The binder covers a patch of ADP-ribosylation factor-like protein 15, from Astigmata, where a helical stretch bearing aromatic side chains lies beside strands and loops, with several charged residues around it. The structures and binding outcomes described here all come from prediction, and none has been measured.

Target sequence: MSGVRNAFNCSFVACRTGLRKCWHFILCYRPHILTTYDQYHVLCLGLTGSGKSTLLAQLVGDNTNNIEPTNGFNIKTLPLNGMVLSIKELGGSERVQMFWANYYDGKHALMFVMNLTSTECNIDRSLDTLRMVLANPALRGRPCLVIGTHKDRPDARTKEQMEERLRDLMQDIRWAICCCSALDRHDIHQAMTTLTALIANQ

Starting design, a 77-residue minibinder: GEAEEWIELLYAIAEKADPDAIIEAVQRLLEITDDPDDREFLAHIAIKYLENKENGNGDPTEEFVKEVVRVLKRAEQ

Predicted structure:
Amino acid sequence: MSGVRNAFNCSFVACRTGLRKCWHFILCYRPHILTTYDQYHVLCLGLTGSGKSTLLAQLVGDNTNNIEPTNGFNIKTLPLNGMVLSIKELGGSERVQMFWANYYDGKHALMFVMNLTSTECNIDRSLDTLRMVLANPALRGRPCLVIGTHKDRPDARTKEQMEERLRDLMQDIRWAICCCSALDRHDIHQAMTTLTALIANQ
Amino acid sequence: GEAEEWIELLYAIAEKADPDAIIEAVQRLLEITDDPDDREFLAHIAIKYLENKENGNGDPTEEFVKEVVRVLKRAEQ
């Protein structure tokens, strides 16, 4: 189905509400951009306390996010480098993790978020969780971006320390790690650029 | 089980408002649901239920059961 058809379905209707006219204008411009770029579905996971939601809130276009409490997850749409990334964030509590695997089909990439300041116990739990996620056949062949949060903290593990911990786990996977601070919005944008490179090299 | 038996069980569990029983029932429904879109939708409903209960946003049980029943009736057709 051509994205041009969606743009042409924007009918110009003289109506009694300026809201309707504004809505048609938005639909005409927004669908045109989205229909010319390929859409990629990304799943963002991580344990509770990893900093996922705070990190994702820093993406350009926060005022265009669809972070709705009624969904049970957060979705961001991000046009970048000729792609449209549709990023679904799921909660990371143990009870919610039981339902994660039901989201894996049809996803093109995984983002996994870890707190660089976590205790050794919680780091081990995050690594075990990531191992279980990546073992699922539905994600076979899909790239994974690991994001380490809180890099600004003096007790944060370094990128090199985390690479060492991840090396064996990620041996047969296309992956990268980016460390991010909530104090520097450039970090998450750099991470998203890395993610598009991982997806493009499929 | 038949979807009608699951629907009656879900309503009986809903009257008790026991989150553990409700979530366990959804996990068993997921075991018999083949369609990936239906499975993701059931999982979404369960996650939404859990987060609403954790946040104290009222009792979402009745709306949750209605959504699950809708999926079950669609899957039978």

The binder meets this surface with its second and third helices. On helix 2, Ile23, Gln27 and Leu30 rest against target Phe99, and Asp20 pairs with target Arg95. Helix 3 lays Ala43, Ala46, Ile47 and Leu50 across the patch formed by target Val96, Phe99 and Tyr103, while its Glu40 forms salt bridges with target Lys88 and Lys107.

Candidate 1 makes H44D and E51F, both on helix 3, and is predicted to improve binding. Like the histidine, Asp44 lies against target Phe73 and has a backbone hydrogen bond with target Tyr103, but it adds a salt bridge to target Lys88 and further packing and hydrogen bonding with Tyr103. Binder Glu51 only grazed the target, whereas Phe51 covers the target loop at Pro69, Asn71 and Gly72 in a shifted pose. Either the charge pair or the aromatic cover could account for the gain, and both edits enter the running best.

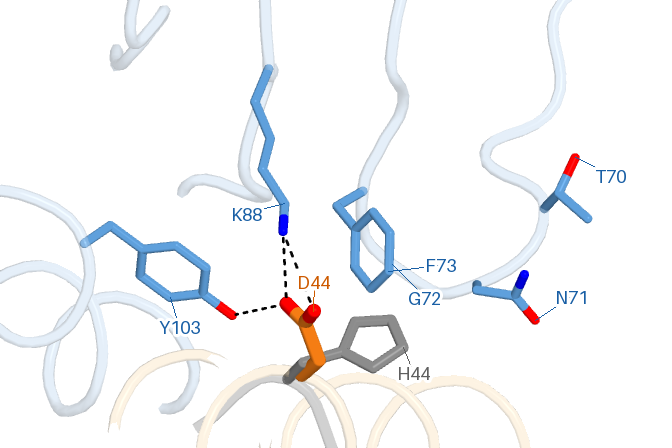
H44D near target Phe73, Lys88 and Tyr103, with the old side chain in gray, the new one in orange and target residues in blue. Only one of the repeated predictions is pictured each time, with dashes for its possible hydrogen bonds; the text goes by what most predictions agree on, which may be fewer bonds.

Candidate 2, with A43N and D44W, is expected to be a far weaker binder. It cannot be placed reliably on the target, so its contacts are unknown. Asparagine may crowd the spot where binder Ala43 meets target Phe99, Asn102 and Tyr103, and bulky tryptophan cannot replace the charge facing target Lys88. Neither edit is kept.

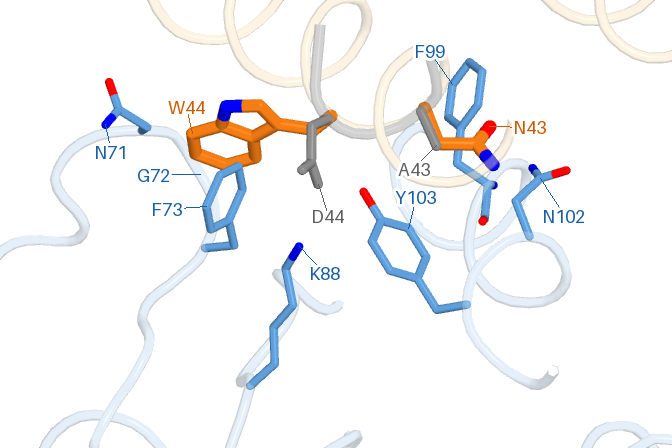
A43N and D44W overlaid on the earlier pose, with target Phe73, Lys88, Phe99, Asn102 and Tyr103.

Candidate 3 brings I23L and L30S to helix 2 and outperforms the running best in silico. Leu23 retains the contact with target Phe99 and also reaches target Arg95. Ser30 trades leucine's packing against target Phe99 and Asn102 for a hydrogen bond to Asn102, plausibly a better match for that polar amide. Nearby, binder Val26 settles against target Phe99, and binder Gln27 bonds to the backbone of target Met98. Both edits are carried forward.

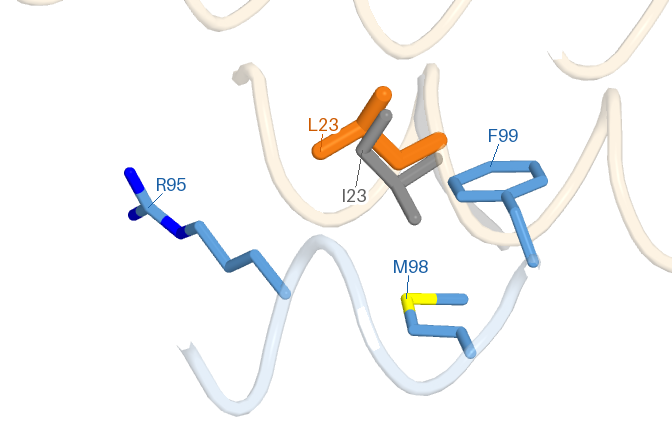
I23L beside target Arg95, Met98 and Phe99, with the old binder overlaid on the new pose.

In candidate 4, the pair E24D and R39L is computed to be strongly unfavorable. No dependable binding arrangement emerges. Glu24 on helix 2 only brushed target Met98, but Arg39 on helix 3 had a salt bridge to target Asp105 and a backbone hydrogen bond with target Asn102. Losing the positive charge seems the likelier cause, though the edits are not separated. The running best stands.

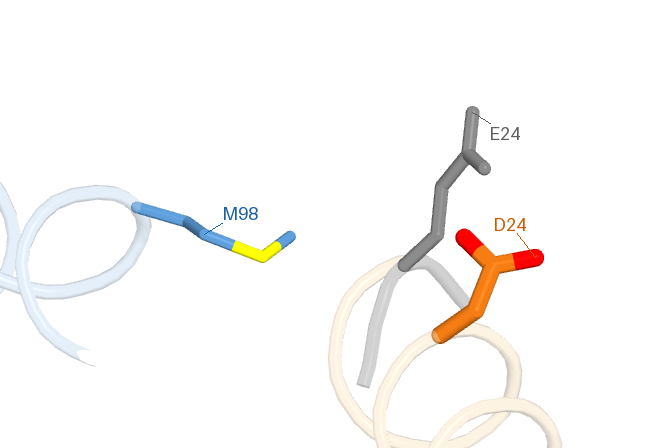
E24D overlaid on the earlier pose, next to target Met98.

Candidate 5 combines S30Y with R39V and is predicted to impair binding severely. Its position on the target is uncertain. Tyrosine puts a large ring where binder Ser30 bonded to target Asn102, and valine, a poor helix former, offers no charge to target Asp105. Either could be responsible, and both are dropped.

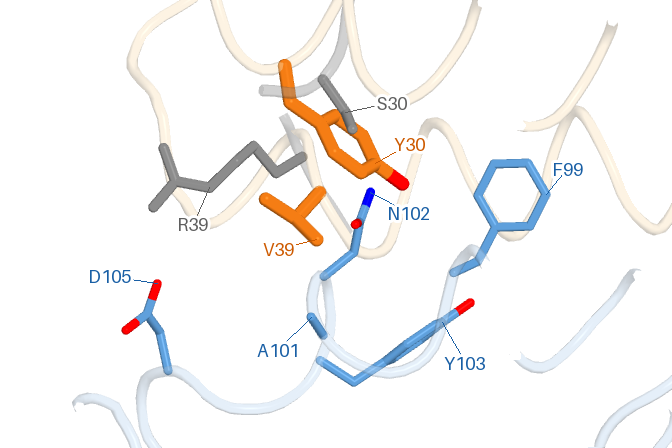
S30Y and R39V overlaid on the earlier pose, with target Phe99, Asn102, Tyr103 and Asp105.

Candidate 6, carrying E24I and R39L, underperforms in silico by a wide margin. It too lacks a trustworthy pose and is set aside. R39L fares similarly whether binder position 24 is acidic or hydrophobic, which points toward the lost pairing with target Asp105 as the shared problem.

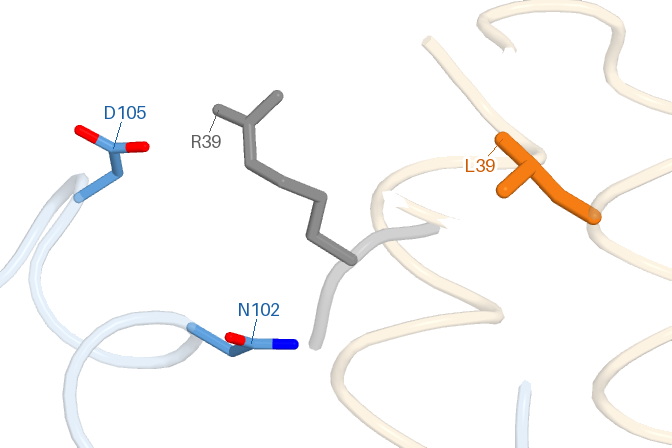
R39L overlaid on the earlier pose, beside target Asn102 and Asp105.

Candidate 7 places D44G and E54P on helix 3 and is expected to be a much weaker binder. The prediction settles on no convincing complex. The edits remove the acids that paired with target Lys88 and Arg95, respectively, and both glycine and proline can destabilize a helix, so the cost may lie in the interface, the fold or both. Neither is retained.

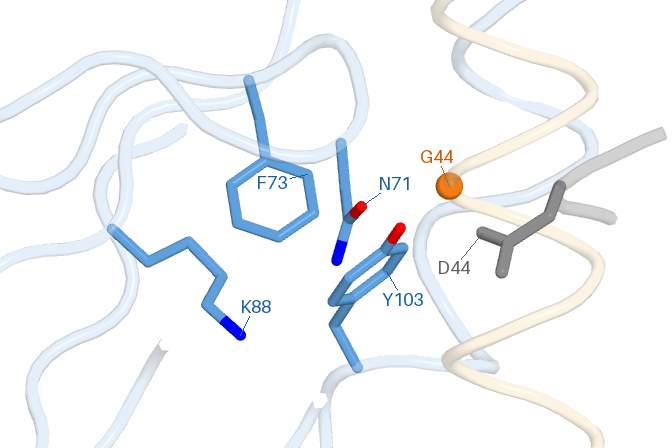
D44G with target Asn71, Phe73, Lys88 and Tyr103.

Candidate 8 makes A43G and L50I on the same helix and is predicted to improve binding greatly. Gly43 gives up alanine's packing against target Phe99, Asn102 and Tyr103 and makes a backbone hydrogen bond with Tyr103, perhaps because losing the methyl group lets the helix come closer. Binder Leu50 lay against only target Arg95 in the running best, while Ile50 also reaches the nonpolar side chains of target Val96 and Phe99. The credit cannot be divided, and both edits join the running best.

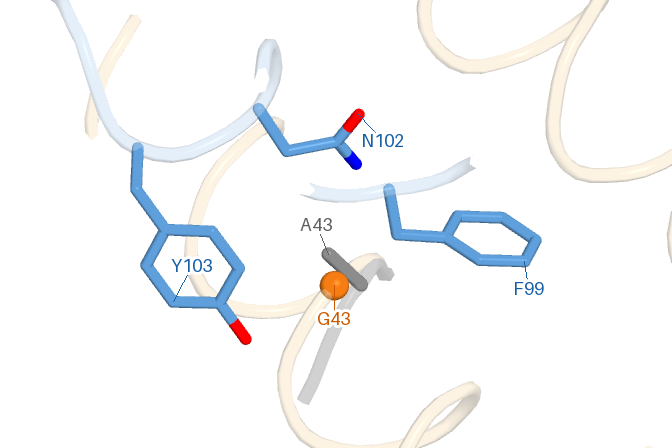
A43G facing target Phe99, Asn102 and Tyr103.

Candidate 9, with P36S and E54D, is computed to be about neutral. Near the start of helix 3, serine touches target Asp105 as proline did. At the far end, binder Glu54 by now only skims target Ser93 and Arg95, and aspartate keeps the charge and a faint contact with Arg95. Such similar contacts fit the outcome, and the running best is unchanged.

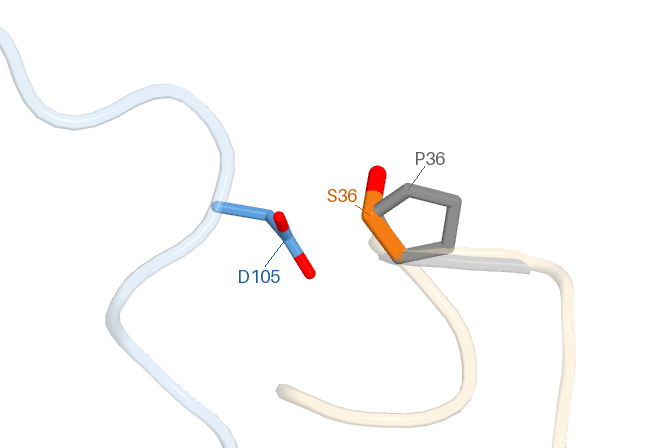
P36S next to target Asp105.

Candidate 10 pairs S30A with K48R and underperforms in silico. Alanine lacks the hydroxyl that bonded to target Asn102, while lysine and arginine at binder position 48 both scarcely reach target Asn71. Binder Gln27 picks up a hydrogen bond to Asn102, but binder Leu23 and Val26 lose their packing against target Arg95 and Phe99, respectively. The missing serine is the more plausible cause, and neither edit is kept.

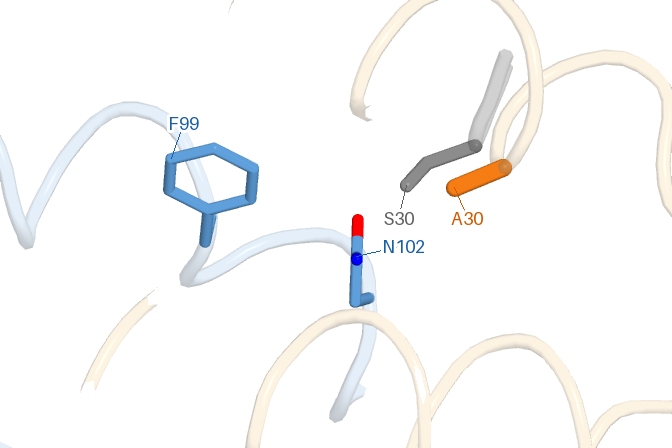
S30A with target Phe99 and Asn102.

In candidate 11, V26I and E54K are predicted to impair binding. Ile26 rests on target Phe99 as valine did, and Lys54 finds no lasting partner, possibly because target Arg95 repels it. Binder Gln27 also loses its contacts with target Met98, so the larger isoleucine next door may be disturbing helix 2. Both edits are left behind.

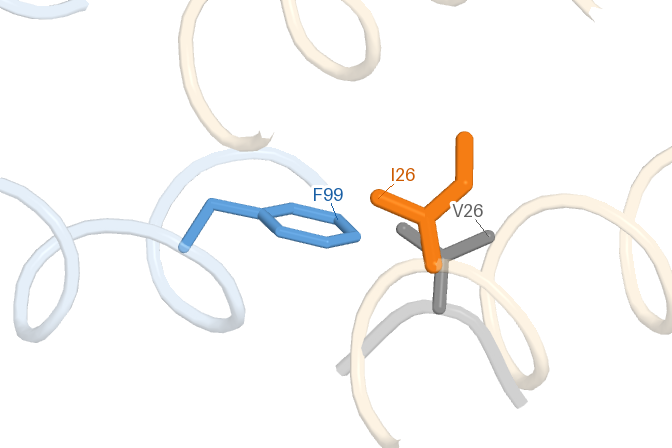
V26I beside target Phe99.

Candidate 12 introduces L42I and I50K on helix 3 and is expected to be a weaker binder. Position 42 stays at the fringe of target Asn102. Lys50 still lies along target Arg95 and Val96 but no longer meets target Phe99, and helix 2 loses some contact with target Arg95 and Met98 while gaining some through Asp20. A positive charge probably sits poorly between an arginine and a nonpolar patch. The running best stays.

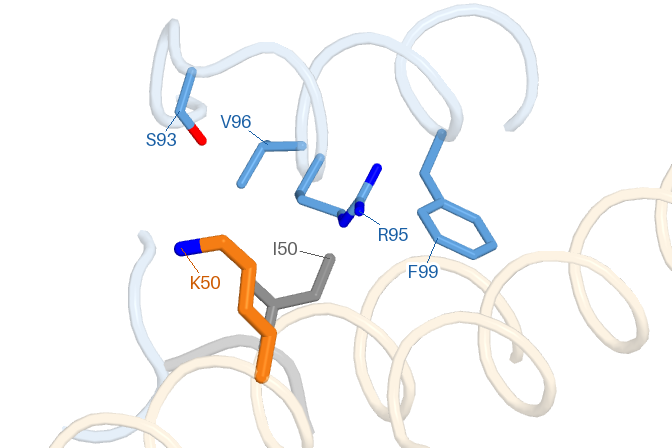
I50K among target Ser93, Arg95, Val96 and Phe99.

Candidate 13, with E40I and L42N, is computed to be highly unfavorable. Ile40 still touches target Tyr103 but cannot form glutamate's salt bridges to target Lys88 and Lys107, and the binder shifts. Asn42, like the leucine, hardly meets target Asn102. The lost charge pairs are the clearest explanation, although a polar residue at binder position 42 might also unsettle the fold. The pair is discarded.

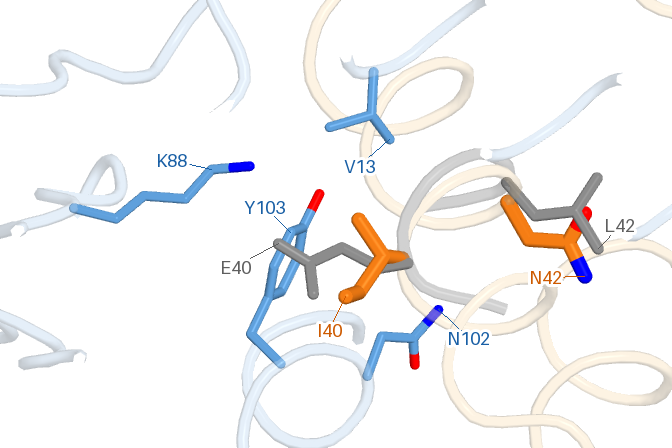
E40I and L42N with target Lys88, Asn102 and Tyr103, the old binder overlaid on the new pose.

Candidate 14 makes L42A and G43S and underperforms badly in silico. Ala42 has no persistent contact with the target. Ser43 presses against target Phe99 and Tyr103 and hydrogen bonds to target Asn102, in place of glycine's backbone bond with Tyr103. The pose moves, and helix 2 loses contacts with target Arg95 and Met98. This suggests that a side chain here can gain local contacts while displacing the rest of the binder, though L42A may contribute. Neither edit goes forward.

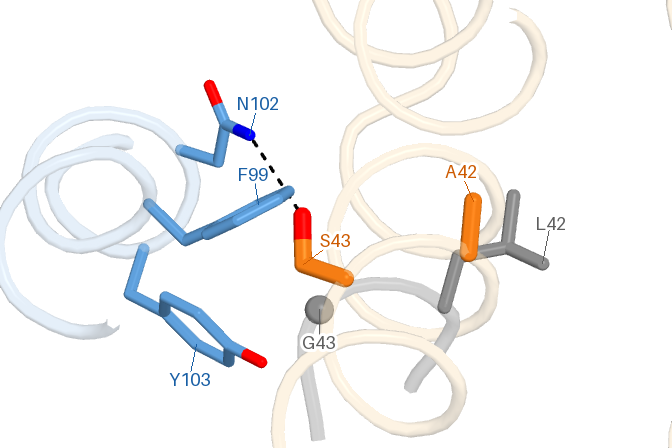
L42A and G43S with target Phe99, Asn102 and Tyr103, the old binder overlaid on the new pose.

Candidate 15 combines Q27A with L42I and is expected to be a stronger binder. Ala27 stays against target Phe99 but gives up glutamine's packing and hydrogen bond with target Met98, and Ile42 remains marginal to target Asn102. Meanwhile, binder Glu24 comes to rest on Met98 and binder Arg39 on Asn102. The smaller residue may let its neighbors settle, but the contacts do not clearly explain the gain. Both edits are kept.

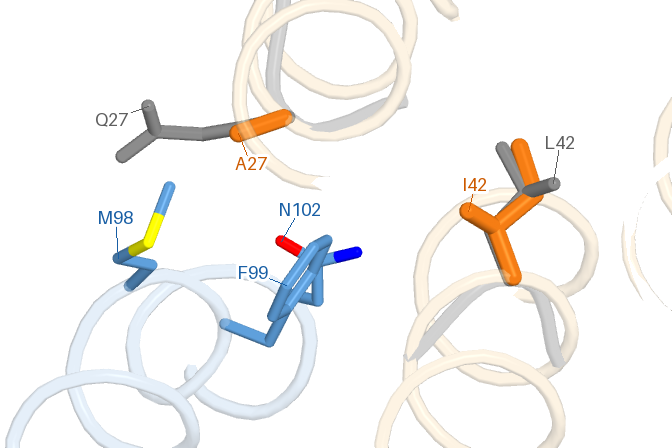
Q27A and L42I with target Met98, Phe99 and Asn102.

Candidate 15 is the best design overall, carrying I23L, Q27A, L30S, L42I, A43G, H44D, L50I and E51F. Its interface is modelled with confidence, and it is expected to be a far stronger binder than the starting design.

Final sequence: GEAEEWIELLYAIAEKADPDAILEAVARLSEITDDPDDREFIGDIAIKYIFNKENGNGDPTEEFVKEVVRVLKRAEQ

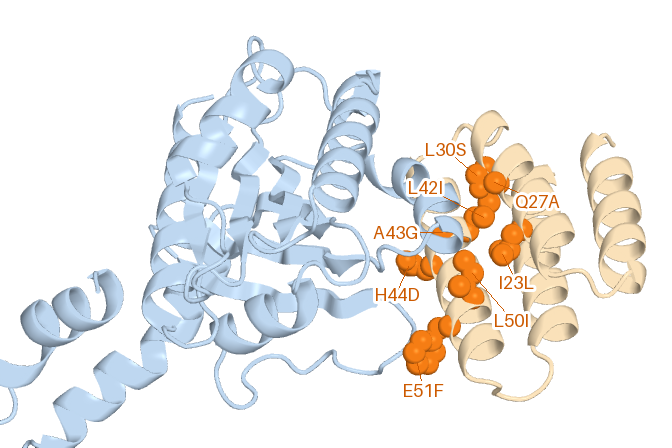
The whole final complex, with the target in pale blue, the binder in pale orange and side chains that differ from the start as orange spheres.

Because the edits all come in pairs, preferences at single positions are inferences. The predictions favor nonpolar cover for target Val96, Phe99 and Tyr103, supplied by binder Leu23, Val26, Ala27, Ala46, Ile47 and Ile50, with an aromatic Phe51 over the target loop from Thr70 to Gly72. They also favor small residues beside target Asn102 and Tyr103: glycine at binder position 43 and a hydrogen-bonding serine at 30.

Around that center, the predictions favor complementary charges, with binder Glu40 facing target Lys88 and Lys107, binder Asp44 facing Lys88, binder Arg39 facing target Asp105, and acids at binder positions 20 and 54 near target Arg95. They disfavor removing the charges at binder positions 39, 40 and 44, adding bulk at 30 or 43, placing lysine at 50 or 54, and putting proline into helix 3 at 54.